# Mutating a nanobody against Kosakonia YmgB/AriR

The target is the biofilm development protein YmgB/AriR from Kosakonia.

Target sequence: MNNPTATLPQTLQSVFSVFEAEKEIIDEVTRELQAVKATVANKDIMLALIARVETETDVIRKDVLRNALELVVLRTLDV

Starting nanobody, numbered sequentially rather than by an antibody scheme: QVQLQESGGGLVQAGGSLRLSCAASGNISIIRIMGWYRQAPGKEREFVAAIDIRGRAAYADSVKGRFTISRDNAKNTVYLQMNSLKPEDTAVYYCASLTGLYWGQGTQVTVSS

Computed backbone of the complex, before any changes:
């Protein structure tokens, strides 16, 4: 079964417009990685988000981090 | 593994309403954002709506104001309330995880003019 890549750009636009906190965390992690790496792939961002989830103790922030991870996974499927 | 089971599809006249349900079972803790997609004959599958575990919802422009996605976490069920239905809403509606890793079998919605 193919995933729904044909609708993926619309899905990403609609989801990111609602999940602003998640988008901000993704952007923050991306900027941090860009400071130390020549290129930043979605895989790098996913690994960084996983590390943050593992150390986050606040239930709400942890939920936001987990959602952010799922959004990066969705974006990875857009390749 | 996760199993998704849609229900609530059917035949309805334009201007009418339907409510779709999607019951999730299995290891559902790995699914945080659930959604609905639809596919009309001869067309690409398109995004309809998504909802996260806290109830924040996103919609495709074509359904905003007419469709409402909701979830009941105690029942592990996601709903799509479809109002003011139009013939162009005719499609097979699929419940799915946001990333498309898990899909239901689909439920037919037919809107007659």
């Amino acid at each position: 079964m193919n995933n729904p890549t044909a609708t993926l750009p619309q899905t990403l636009q609609s989801v990111f417009s609602v999940f602003e906190a998640e988008k901000e965390i993704i952007d923050e992690v991306t900027r941090e990685l860009q400071a130390v790496k020549a290129t930043v792939a979605n895989k790098d961002i996913m690994l960084a988000l996983i590390a943050r989830v593992e150390t986050e103790t606040d239930v709400i922030r942890k939920d936001v981090l987990r959602n952010a991870l799922e959004l990066v996974v969705l974006r990875t499927l857009d390749v | 593994q996760v199993q998704l089971q849609e229900s609530g599809g059917g035949l309805v006249q334009a201007g009418g309403s339907l409510r779709l349900s999607c019951a999730a079972s299995g290891n559902i803790s790995i699914i945080r954002i659930m959604g609905w997609y639809r596919q009309a004959p001869g067309k690409e599958r398109e995004f309809v709506a998504a909802i996260d575990i806290r109830g924040r919802a996103a919609y495709a422009d074509s359904v905003k104001g007419r469709f409402t996605i909701s979830r009941d976490n105690a029942k592990n069920t996601v709903y799509l309330q479809m109002n003011s239905l139009k013939p162009e809403d005719t499609a097979v509606y699929y419940c799915a995880s946001l990333t498309g890793l898990y899909w239901g079998q689909g439920t037919q919605v037919t809107v007659s003019s």

All structures and effects below are computed predictions, and none has been checked by experiment.

## Candidate 1: A58T

The A58T mutation is predicted to compromise affinity for the target. In the parent, meaning the best design so far, CDR2 residue A58 rests against target V15 and V18. With threonine, the model cannot place the binder reliably. A branched, partly polar side chain probably fits these valines less well than a methyl group, and A58 stays.

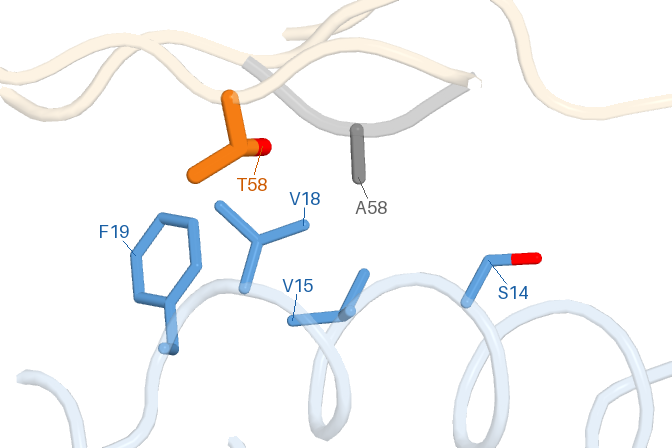
A58T beside target S14, V15, V18 and F19, with the old side chain in gray, the new one in orange and target residues in blue. The close-ups each come from a single predicted structure, whose polar contacts are dashed; the discussion ignores those that don't recur across predictions.

## Candidate 2: I30T/R56Y/L98G

With I30T/R56Y/L98G, the nanobody is expected to bind less readily. In the parent, I30 in CDR1 grazes target E70, R56 in CDR2 lies on target F19 and pairs with E22, and L98 in CDR3 covers target L74. The variant has no dependable bound structure. Losing either the charge or the leucine side chain could be responsible, and all three mutations are dropped.

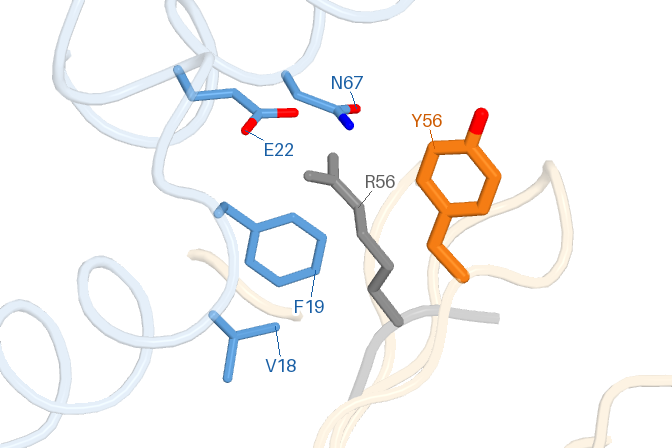
R56Y with target V18, F19, E22 and N67.

## Candidate 3: L98P

What L98P does, basically, is reduce predicted binding. Leucine offers target L74 a hydrophobic partner, whereas proline has less reach, restricts the backbone and lacks an amide hydrogen. Either poorer packing or a distorted CDR3 might explain why the model finds no clear binding mode. The parent keeps L98.

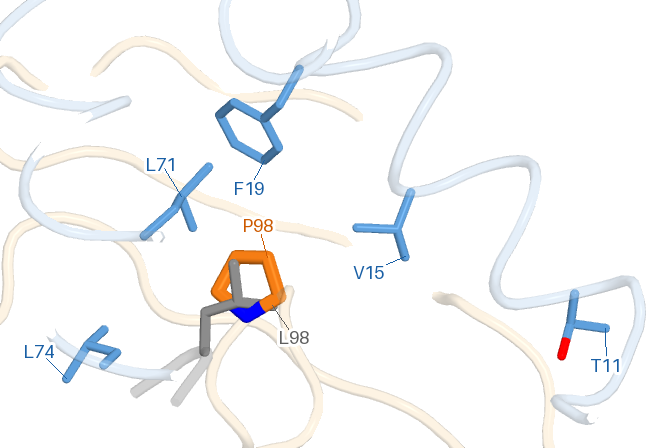
L98P among target T11, V15, F19, L71 and L74.

## Candidate 4: R56W

Modelled affinity after R56W stands below that of the parent. Arginine lays its flexible chain on target F19 and forms a salt bridge with E22, while the tryptophan variant's placement is uncertain. A rigid, neutral ring seems a poor match for this partly acidic spot, so it is not kept.

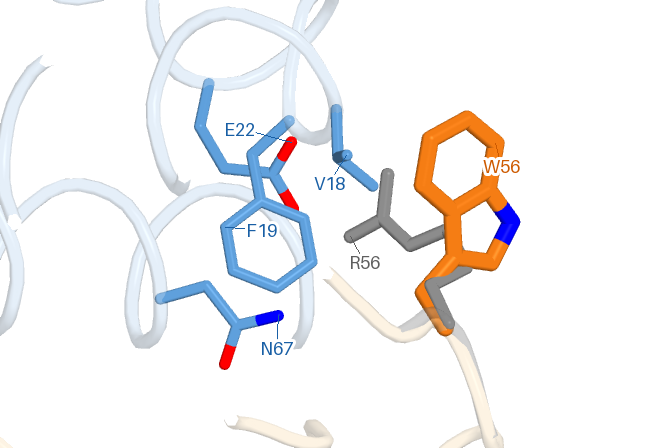
R56W laid onto the parent's pose, near target V18, F19, E22 and N67.

## Candidate 5: I30R

The I30R mutation leaves predicted affinity about where it was. Binder I30 only brushes target E70, and arginine finds no lasting contact despite its complementary charge. The position appears too peripheral to matter much, and the parent is unchanged.

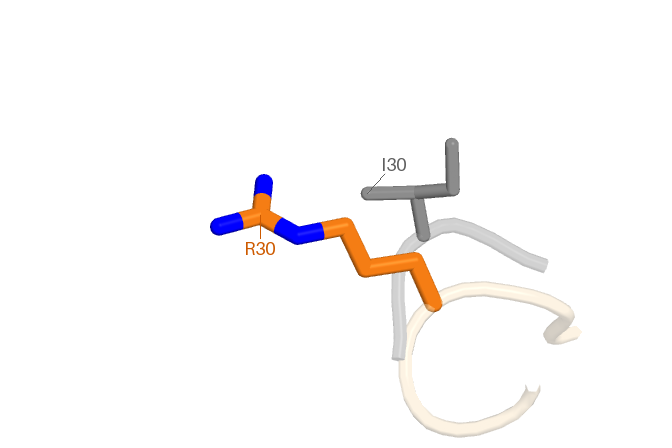
I30R, with no target residue close enough to draw.

## Candidate 6: T99W

Carrying T99W, the nanobody binds less readily in the model. T99 in CDR3 sits against target V73 and L74. Tryptophan might look suited to those hydrophobic residues, but it yields no trustworthy pose, perhaps because the ring is too large. T99 stays.

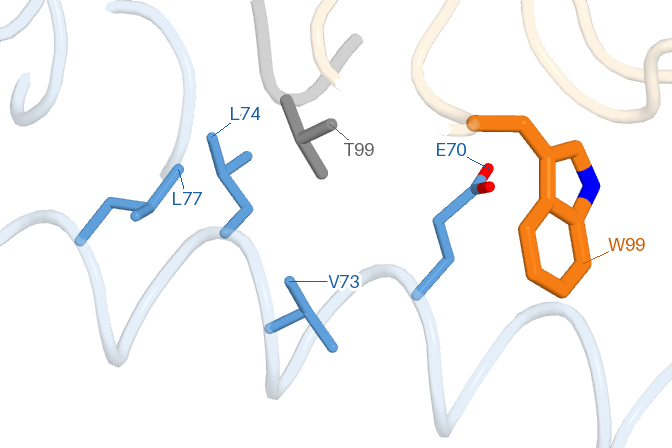
T99W superimposed on the parent's pose, beside target E70, V73, L74 and L77.

## Candidate 7: R32N

What R32N does is boost predicted binding by a large margin. R32 in CDR1 forms a salt bridge with target D63 and hydrogen bonds to its backbone and to N67, but it also brings a positive charge close to target R66. Asparagine gives up the D63 contacts, still packs against R66 and bonds to N67, and adds a backbone hydrogen bond to target E70.

The likely lesson is that relieving repulsion with a compact polar group can be worth more than a salt bridge. This candidate becomes the parent.

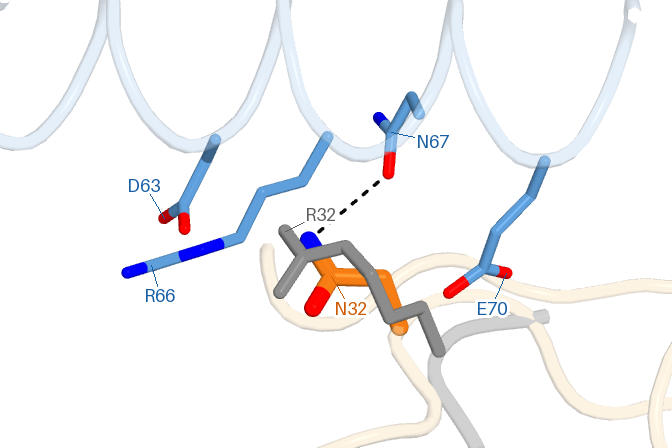
R32N with target D63, R66, N67 and E70.

## Candidate 8: Y59L/L98I

Computed affinity after Y59L/L98I stands above that of the parent. In CDR2, Y59 has a backbone hydrogen bond to target S14, which leucine merely skims. L98 touches target V15 and L74 in this parent, and isoleucine keeps only L74. Elsewhere, binder I33 gains packing against target L71.

Both mutated sites lose contacts, so they do not explain the gain directly, although the loops may settle better. Both mutations carry forward, with the credit unresolved.

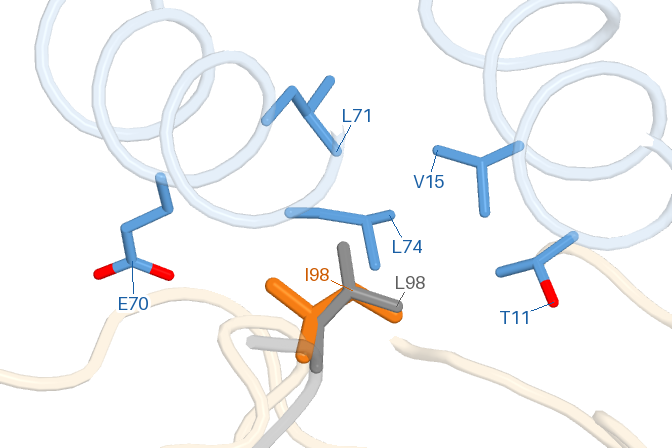
L98I among target T11, V15, E70, L71 and L74.

## Candidate 9: I31N/N32Y

The I31N/N32Y pair severely compromises predicted affinity. Binder position 31 makes only glancing contact with target E70, before and after. At position 32, tyrosine loses the packing on target R66 and the hydrogen bonds to N67 and E70, leaving a faint touch on E70. That points to N32Y, though it is not tested alone. Neither mutation is kept.

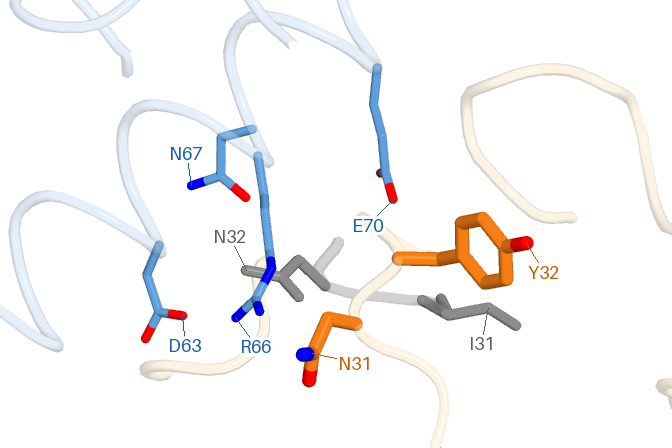
N32Y and I31N near target D63, R66, N67 and E70.

## Candidate 10: R54K/R56I/L59S

With R54K/R56I/L59S, the nanobody is predicted to bind far less readily. Of these CDR2 residues, R54 lightly touches target I60 and D63, L59 hardly reaches target S14, and R56 engages target F19 and E22. The variant cannot be placed with confidence. Replacing the long, basic R56 with a branched hydrophobe is a plausible cause, but the other changes may contribute. The parent stands.

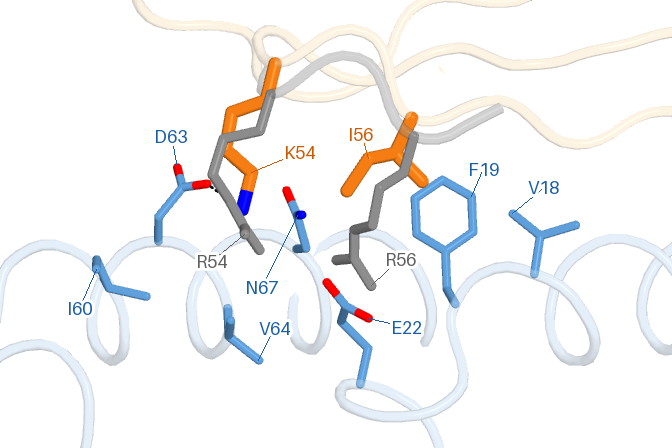
R56I and R54K with target V18, F19, E22, I60, D63, V64 and N67.

## Candidate 11: R54V/A58Y/T99N

What R54V/A58Y/T99N does is sharply reduce modelled binding. Binder V54 packs against target D63, and N99 retains threonine's contacts with target E70 and V73. Where A58 touches only target V18, tyrosine reaches V18, F19 and E22 and hydrogen bonds to E22 and N67.

However, the whole binder shifts. Its I33 moves from target L71 to F19, and its D52 loses F19. In the framework, F47 leaves target T11 while Y37 and R45 pick it up. The bulky tyrosine may be forcing a poorer overall fit despite its new contacts. The set is discarded.

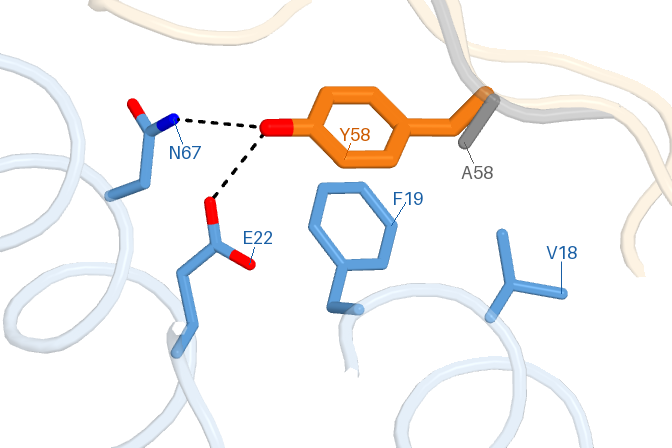
A58Y, with the old binder laid onto the new pose, beside target V18, F19, E22 and N67.

## Candidate 12: I98T

Predicted affinity after I98T falls far below that of the parent. Isoleucine packs against target L74, and with threonine no convincing complex emerges. Both residues branch at the beta carbon, so the loss probably comes from threonine's shorter reach and polar hydroxyl. I98 stays.

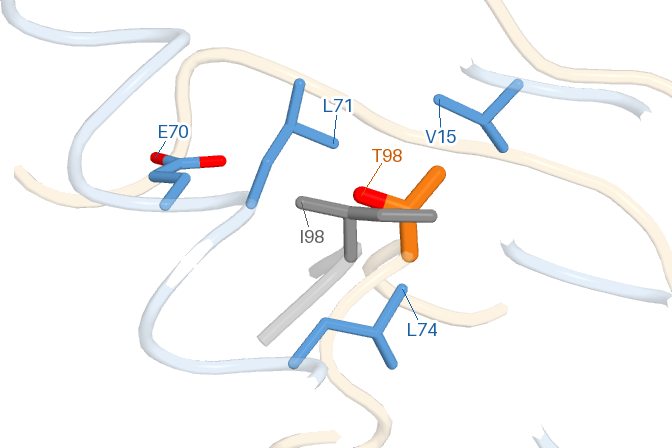
I98T with target V15, E70, L71 and L74.

## Candidate 13: I30S/D52E/R56K

The I30S/D52E/R56K combination boosts predicted affinity. Binder S30 grazes target E70 just as isoleucine does. In CDR2, E52 keeps aspartate's packing on target F19 and hydrogen bond to N67, but its charge no longer sits close to target E22. K56 loses the E22 salt bridge and lies across target V18 as well as F19. Binder N32 also gains a hydrogen bond to the target's D63 backbone, and binder I33 gains contact with F19.

Reduced repulsion and better packing may together outweigh the lost salt bridge, though no single mutation can be credited. All three enter the new parent.

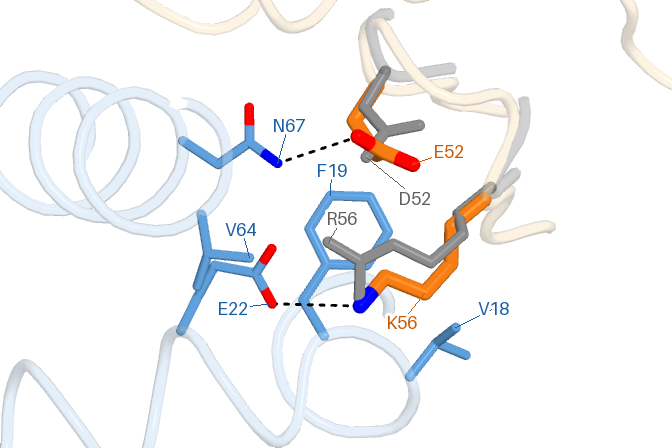
R56K and D52E near target V18, F19, E22, V64 and N67.

## Candidate 14: A58L/I98Y/Y102F

Given A58L/I98Y/Y102F, the nanobody is expected to bind much less readily. In the parent, A58 fits against target V15 and V18, I98 meets target L74, and Y102 in CDR3 has no stable contact. The variant's pose is too uncertain to interpret, but enlarging two packed side chains could crowd the interface. None of the three is kept.

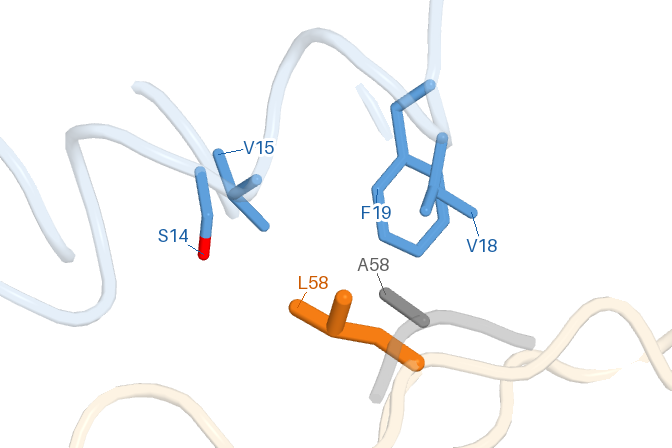
A58L beside target S14, V15, V18 and F19.

## Candidate 15: L59F

What L59F does, basically, is leave predicted binding as it was. Leucine and phenylalanine both only skim target S14, so the ring apparently has little to engage. The parent keeps L59.

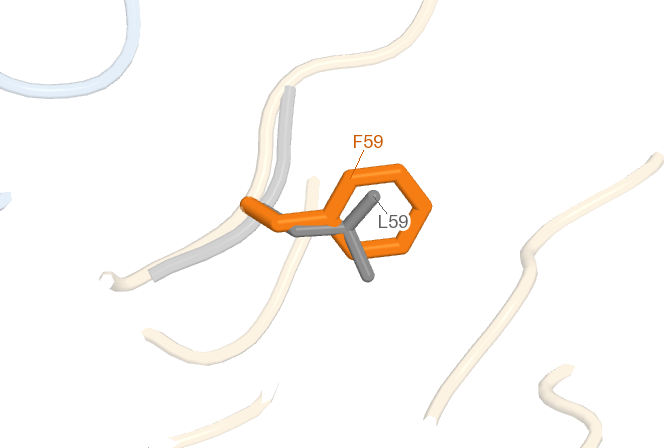
L59F, with no target residue within drawing range.

## Candidate 16: I31V

Computed affinity after I31V stands roughly level with that of the parent. Either side chain just brushes target E70. Binder N32 loses its hydrogen bond to the target's D63 backbone, which suggests that this bond is dispensable. The parent keeps I31.

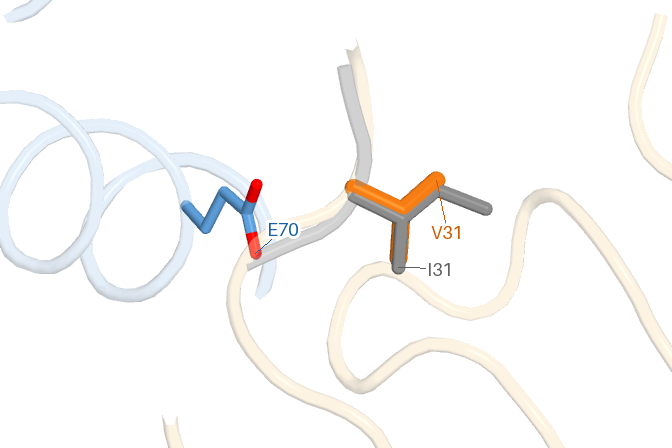
I31V next to target E70.

## The resulting design

The best design is candidate 13, which carries I30S/R32N/D52E/R56K/Y59L/L98I. It is predicted to bind far better than the starting nanobody, and its interface is modelled with confidence.

Final sequence: QVQLQESGGGLVQAGGSLRLSCAASGNISSINIMGWYRQAPGKEREFVAAIEIRGKAALADSVKGRFTISRDNAKNTVYLQMNSLKPEDTAVYYCASITGLYWGQGTQVTVSS

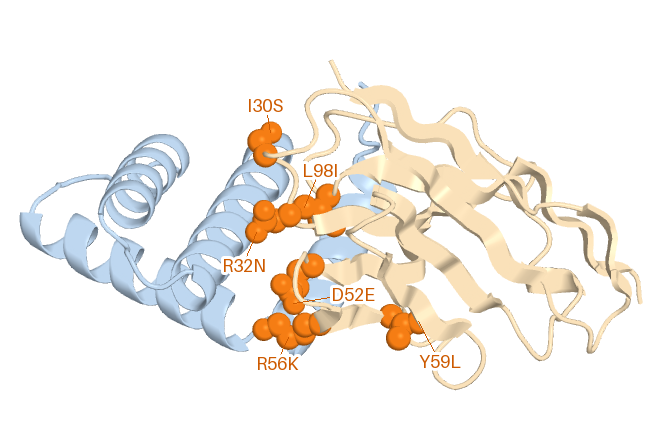
The final complex, with the target in pale blue, the binder in pale orange and side chains that differ from the start as orange spheres.

## What this target wants from a binder

Along the target helix bearing D63, R66, N67 and E70, the predictions favor a compact, neutral hydrogen bonder at binder position 32. Asparagine there is the only gain traced to one mutation. Nearby, binder I33 packs against target F19, N67 and L71, while binder R54 pairs with D63.

Around target V15, V18 and F19, the predictions favor a small A58 and the flexible E52 and K56, although those two are only tested together with S30. Framework F47 adds packing on target T11, S14 and V15. In CDR3, they favor a medium aliphatic residue at 98 against target L74, and threonine at 99 against target E70 and V73. Single changes at binder positions 30, 31 and 59 make little difference.

By these predictions, the things to avoid are like charges beside target R66 or E22, bulky hydrophobes at binder position 56, larger residues at 58, proline or threonine at 98, and tryptophan at 99.